Minibinder mutants against a minor tail protein

The target was a minor tail protein, possibly just one domain of it.

Target sequence: MAQIRNGDLRISGRLKAGNIAMGLVTITPVANTPTSAAVSGLSLKGTGTVVGLCTSVTSLPNTDVLESSISSVSASGMTVWTYRDNTTATKIGWLMFRKRT

The site was a set of strands bearing the target's Ile20, Met22, Leu24, Leu53, Leu95 and Phe97, bordered by polar and charged residues. The starting binder had 63 residues and met the site with two helices and the loop between them.

Starting binder: MSDEEMLEIAKRMMERALKKVEEKQGVKFDFELEVEDKSLVKEYAIMLIRMRAKLERYLEENS

Modelled complex:
Amino acid sequence: MAQIRNGDLRISGRLKAGNIAMGLVTITPVANTPTSAAVSGLSLKGTGTVVGLCTSVTSLPNTDVLESSISSVSASGMTVWTYRDNTTATKIGWLMFRKRT
Amino acid sequence: MSDEEMLEIAKRMMERALKKVEEKQGVKFDFELEVEDKSLVKEYAIMLIRMRAKLERYLEENS
């Protein structure tokens, strides 16, 4: 894929992207324990800082799903985390882009 | 409002936010937003709406 064409990136697949990518990951939390999933297989173009963002896709924010966050941000991906008070599968949206400088 | 209509609105909102990123962060994006898995249209619409708010907040903090 020569350009970003979709908002649905498969976690196990490889996508070639320009300088921006976004998608959904599903995390099955361990209750009351930070639980993660990887966004991987990216190759964000550019030379500048890679910016990562995430948000929970839930109707129970700050009720069941207490936190979502990211770590280990790079041009190839990042780690997405959620903290939930139960084990219900939780969709986390993510967005990554790379600054020119 | 159907899920598809909500998705199209969410796409337009996200496109406007990404234009702000281009202006303020000195980047150019070449993208098209398309949901390949039609069973996830509602989830992607919600994701776009919420992510737009996160992106706007990012810009406020990093302008």
């Amino acid at each position: 894929m020569a350009q970003i064409r979709n908002g649905d990136l498969r976690i196990s697949g490889r996508l070639k992207a320009g300088n921006i990518a976004m998608g959904l990951v599903t995390i099955t939390p361990v209750a009351n324990t930070p639980t993660s999933a990887a966004v991987s297989g990216l190759s964000l173009k550019g030379t500048g800082t890679v910016v990562g963002l995430c948000t929970s896709v839930t109707s129970l924010p700050n009720t069941d799903v207490l936190e979502s966050s990211i770590s280990s941000v790079s041009a190839s991906g990042m780690t997405v985390w959620t903290y939930r008070d139960n084990t219900t599968a939780t969709k986390i949206g993510w967005l990554m882009f790379r600054k020119r400088t | 409002m159907s899920d598809e209509e909500m998705l199209e609105i969410a796409k337009r909102m996200m496109e406007r936010a990404l234009k702000k990123v281009e202006e303020k962060q000195g980047v150019k994006f070449d993208f098209e937003l398309e949901v390949e898995d039609k069973s996830l249209v509602k989830e992607y619409a919600i994701m776009l709406i919420r992510m737009r708010a996160k992106l706007e907040r990012y810009l406020e903090e990093n302008s």

No binder here was made or tested, and all structures and binding effects are predictions. Each mutant was built on and compared with the reference, the best design up to that point. Mutations always refer to the binder.

The predicted affinity of L18Y/R50Y showed a steep decline from the reference. Leu18, in the first helix, had rested against the target's Ile20, a contact that tyrosine lost. In the second helix, Tyr50 still touched the target's Thr55 but lacked arginine's hydrogen bond to the Ser56 backbone. Either loss could have outweighed a new contact between binder Phe31 and target Met22.

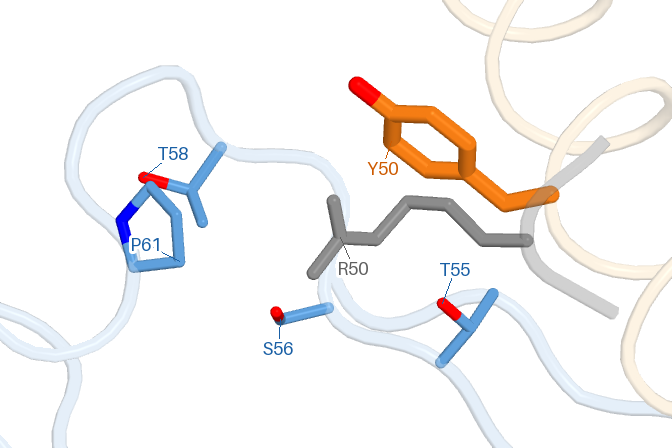
R50Y near the target's Thr55 and Ser56, with the old side chain gray, the new one orange and target residues blue. Here and below, any dashes link polar atoms that lie close in one sampled model; the text goes by what most predictions agree on, which may be fewer bonds.

The computed binding call for K19P/L33F was a large loss. Loop residue 33 still touched the target's Met22, and position 19 had no lasting contact before or after. However, the binder shifted, and its Leu18, Val27 and Lys28 lost their contacts. Proline may have distorted the first helix, though the bulkier phenylalanine could also have contributed.

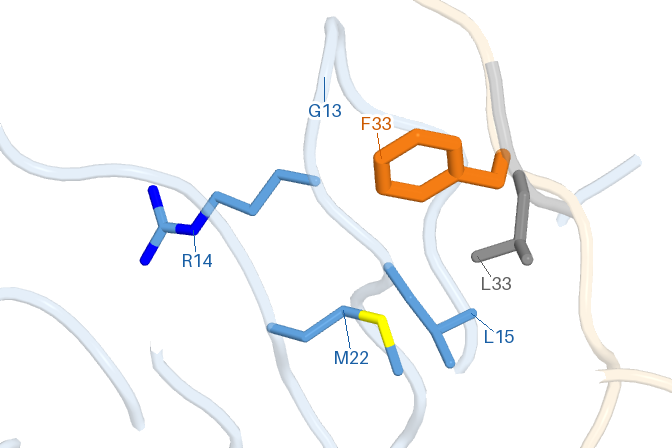
L33F near the target's Met22 and Leu15, with the old binder laid onto the new pose.

With F29M/L40M in the loop, the target was predicted to be engaged less well than by the reference. Met29 kept phenylalanine's contacts with the target's Ile20 and Phe97 but not Asn19, while Met40 lay more fully against the target's Lys91. Binder Leu33 left target Met22 as binder Phe31 reached it. These mixed changes did not clearly explain the decline.

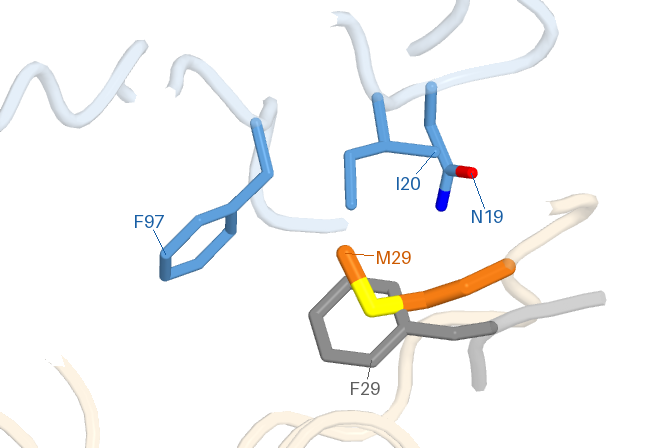
F29M beside the target's Asn19, Ile20 and Phe97.

Honestly, D30I/Y58V looked like a big step backward in the prediction, and the binder could no longer be placed reliably. Loop residue Asp30 had made no lasting contact, whereas Tyr58, in the second helix, had covered the target's Val51, Leu53 and Phe97 and hydrogen-bonded to its Lys99. Valine was probably too small to span that patch, although its effect was not isolated.

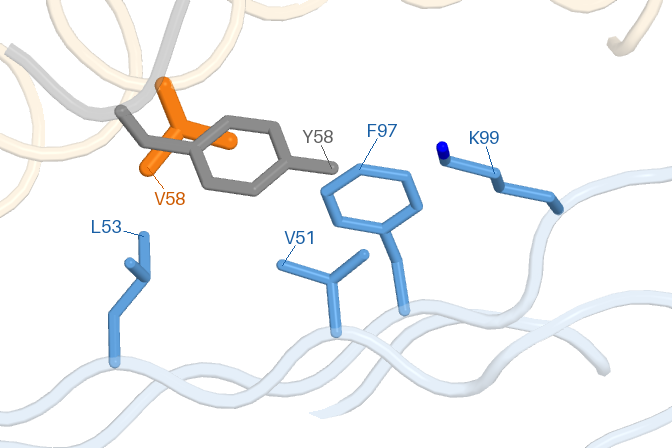
Y58V with the target's Val51, Leu53, Phe97 and Lys99.

M47F/R52S was expected to strengthen the complex, and it became the reference. In the second helix, Met47 had touched the target's Leu24, Val57 and Gly93. Phe47 gave up Val57 but added Met22 and Trp94, and binder Met14 now reached target Leu95. A flat ring plausibly suited the surface left open by Gly93. Position 52 had no lasting contact either way, but R52S may still have contributed.

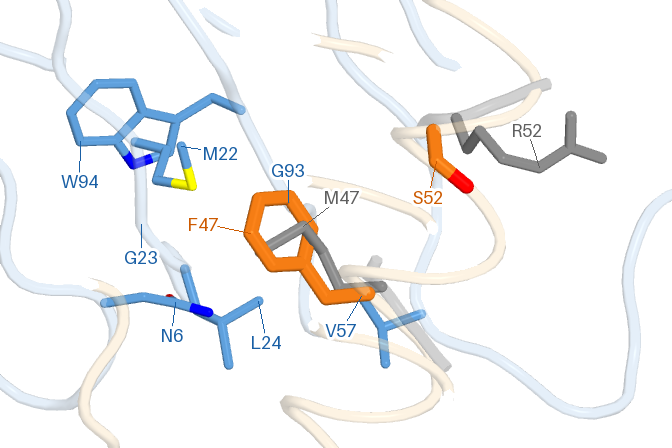
M47F/R52S with the target's Met22, Leu24, Gly93 and Trp94.

For K24L/E36K, predicted affinity stayed about level with the reference. Position 24, in the first helix, did not engage the target with either side chain. In the loop, Glu36 had grazed the target's Asp8, and Lys36 sat near its Arg10. Both were like-charge pairings, so one may simply have replaced the other. Binder Glu43 also gained a salt bridge to target Lys91.

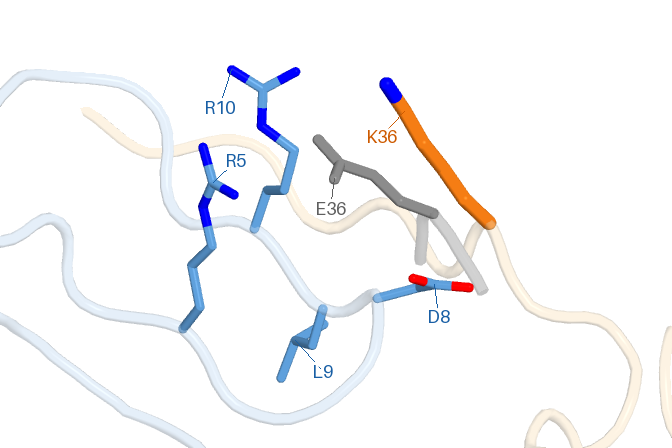
E36K near the target's Asp8 and Arg10.

The binding prediction for D37K/L55K was a heavy loss, with no dependable placement on the target. Loop residue Asp37 had sat against the target's Asp8, so reversing its charge might have been expected to help. Leu55, in the second helix, had nestled against the target's Leu53 and Leu95, and a charge on that nonpolar patch was the likelier problem.

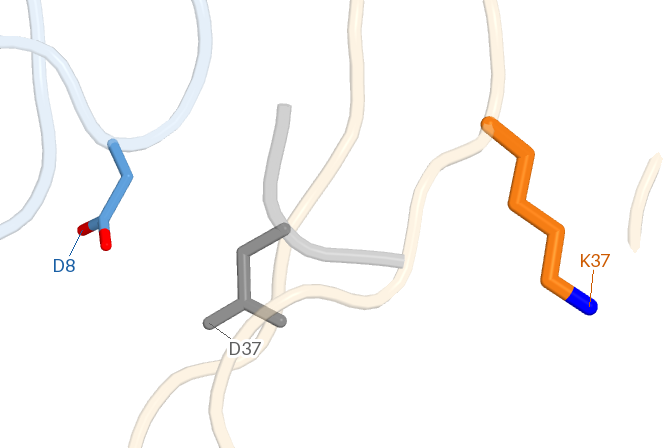
D37K near the target's Asp8, with the mutant laid onto the earlier design's pose.

With V35E/M51T in place, modelled engagement was much poorer than the reference's. Met51 had stretched from the second helix across the target's Leu53, Cys54, Trp94 and Leu95, and the short, polar threonine reached only Leu95. The binder shifted, and its Gln25 lost a hydrogen bond to target Lys99. Loop position 35 made no lasting contact in either form, which pointed toward M51T.

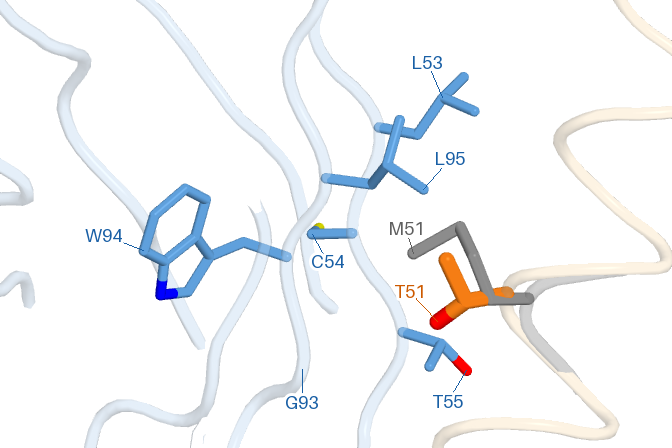
M51T with the target's Leu53, Cys54, Trp94 and Leu95.

The V27D/L33T mutant looked like a major setback for predicted binding. Asp27 traded valine's contact with the target's Lys99 for a hydrogen bond to Asn19 and a salt bridge to Arg100. Thr33 left the target's Met22 and only brushed Leu9. In the first helix, Leu18 and Val21 lost target Ile20 and Phe97, respectively. The loop's new polar bonds apparently could not make up for the disturbed nonpolar packing.

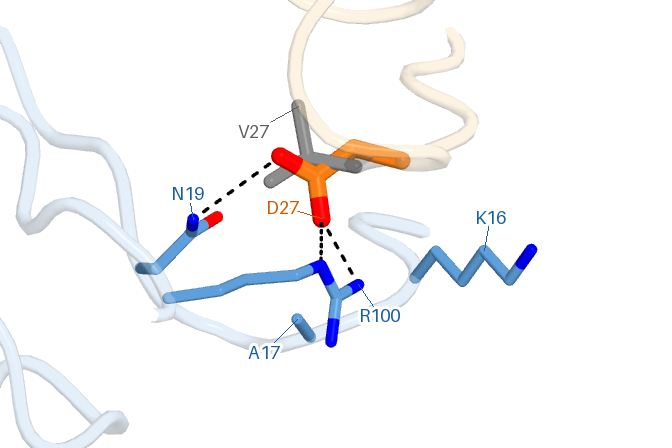
V27D near the target's Asn19 and Arg100, with the old binder laid onto the new pose.

Q25E/V27I was expected to make the complex stronger, and it was carried forward as the reference. Glu25, in the first helix, lay against the target's Lys99 without glutamine's hydrogen bond, while Ile27 touched Arg100 instead of Lys99. Binder Tyr58 lost its contact with target Leu53. An acid near this basic edge and a larger nonpolar loop residue were both plausible benefits, but they could not be separated.

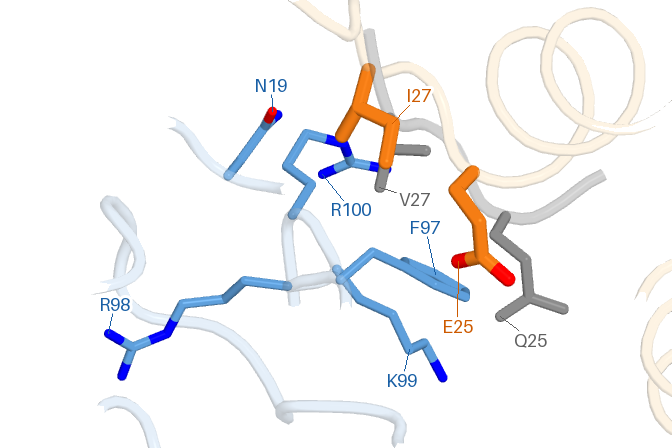
Q25E/V27I beside the target's Lys99 and Arg100.

Computed affinity for R16E/Y58W showed no real departure from the reference. Position 16, in the first helix, stayed out of steady contact. Trp58 covered the target's Val51 and Phe97 just as tyrosine had, suggesting that either large aromatic ring could serve.

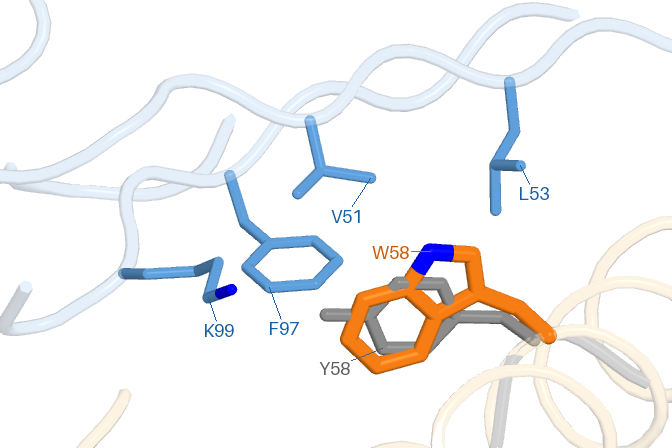
Y58W with the target's Val51 and Phe97.

The predicted binding call for K24L/Y58W was essentially no change. Leu24 again found no partner on the target, and Trp58 again met the target's Val51 and Phe97. The extra ring area brought no new contacts.

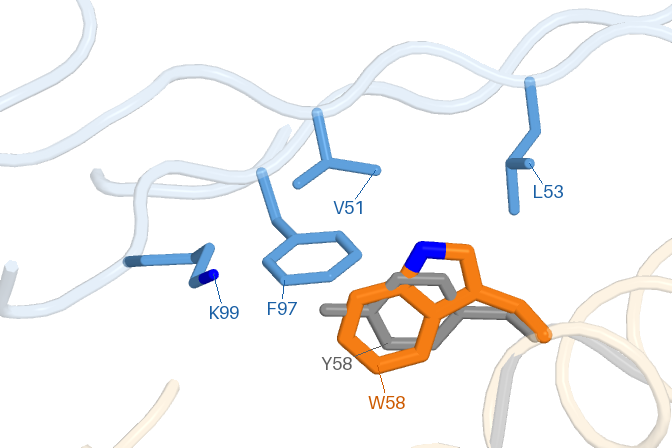
Y58W with the target's Val51, Leu53, Phe97 and Lys99.

With Y44V/L55E in the second helix, the target was predicted to be held far less well, and the binder's position became uncertain. Tyr44 had leaned on the target's Leu24, and Leu55 on its Leu53 and Leu95. Mutants with either charge at position 55 had now fared badly, consistent with a need for a nonpolar residue, though shrinking Tyr44 may also have hurt.

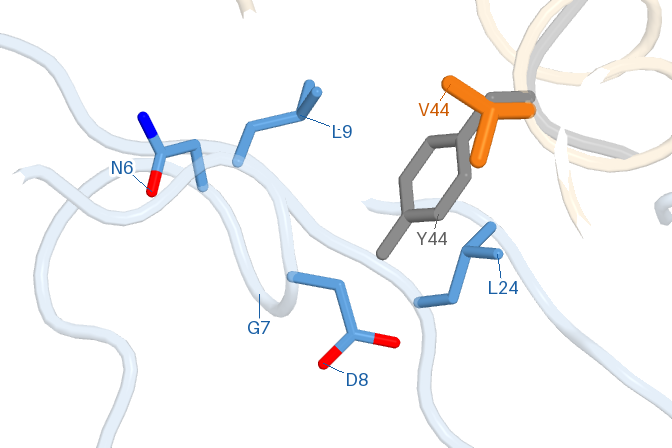
Y44V near the target's Leu9 and Leu24, with the mutant laid onto the earlier design's pose.

Frankly, L48M/M51D looked far weaker in the model. Leu48, in the second helix, had skimmed the target's Met22, and Met48 reached Ile11. Asp51 hydrogen-bonded to the target's Thr55 but gave up methionine's broad contact from Leu53 to Leu95. As with threonine, a short polar side chain seemed unable to fill this central spot.

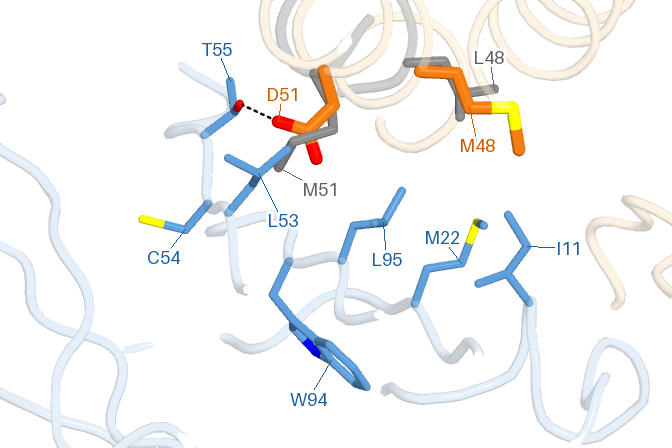
L48M/M51D with the target's Ile11, Leu53, Thr55 and Leu95.

F31V/F47M was expected to leave the complex about as strong as before. Loop residue Val31 touched the target's Ile11, where phenylalanine had made no lasting contact. Met47 regained the target's Val57 and added Gly23, but lost Met22 and Trp94. Either Val31 compensated, or the ring at position 47 mattered less than M47F/R52S had suggested.

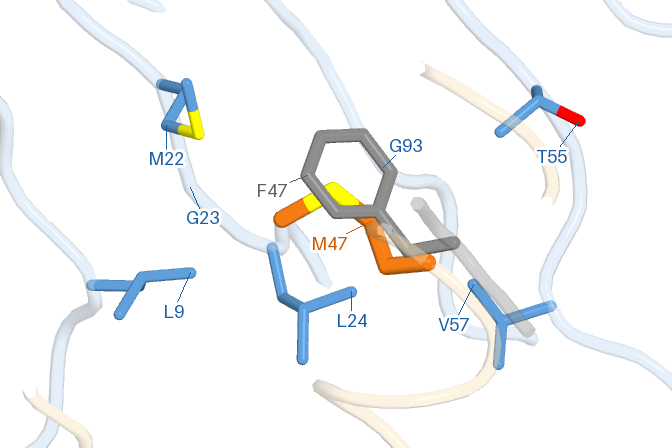
F47M with the target's Met22, Gly23, Leu24, Val57 and Gly93.

Predicted affinity for F29L/F31Y was on a par with the reference. Leu29 kept the target's Ile20 but lost Asn19 and Phe97, while Tyr31 picked up Ile11. The new loop contact may have offset the losses, or the Phe29 ring may have been dispensable.

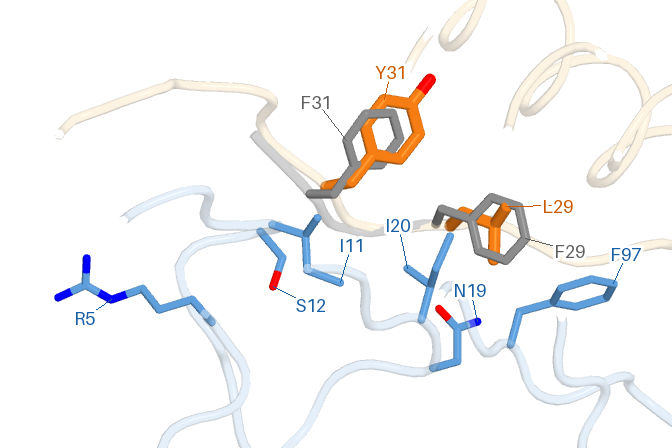
F29L/F31Y with the target's Ile11, Asn19, Ile20 and Phe97.

The best design overall carried Q25E/V27I/M47F/R52S. It was predicted to bind better than the starting binder, with a confidently modelled interface.

Final binder: MSDEEMLEIAKRMMERALKKVEEKEGIKFDFELEVEDKSLVKEYAIFLIRMSAKLERYLEENS

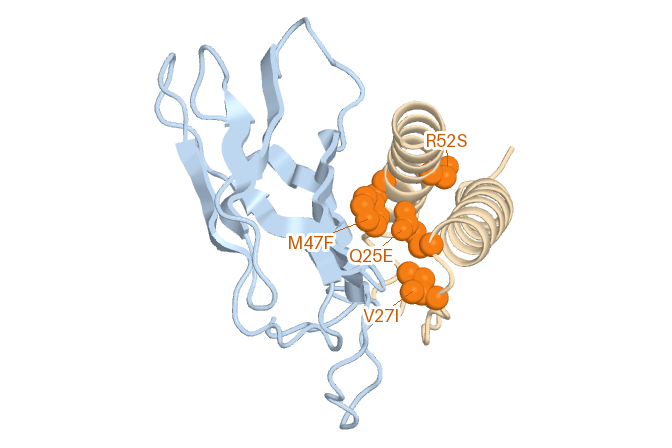
The final complex, with the target pale blue, the binder pale orange and side chains that differ from the start as orange spheres.

Mutations came in pairs, so the lessons for single positions are inferences. The predictions favored a nonpolar second-helix face: a long side chain like Met51 across the target's Leu53, Trp94 and Leu95, leucine at 55 beside it, and tyrosine or tryptophan at 58 over the target's Val51 and Phe97. Phenylalanine suited position 47, with methionine a possible alternative. Binder Arg50 and Lys54 added hydrogen bonds to the backbone of target Ser56 and Cys54.

In the first helix and loop, the predictions favored keeping Leu18 and a nonpolar residue at 29 against the target's Ile20, Leu33 against its Met22, and Glu25 with Ile27 at its Lys99 and Arg100. They argued against short polar residues at 51, charges at 55, a small residue at 58, proline within the first helix, and trading nonpolar packing for isolated polar bonds.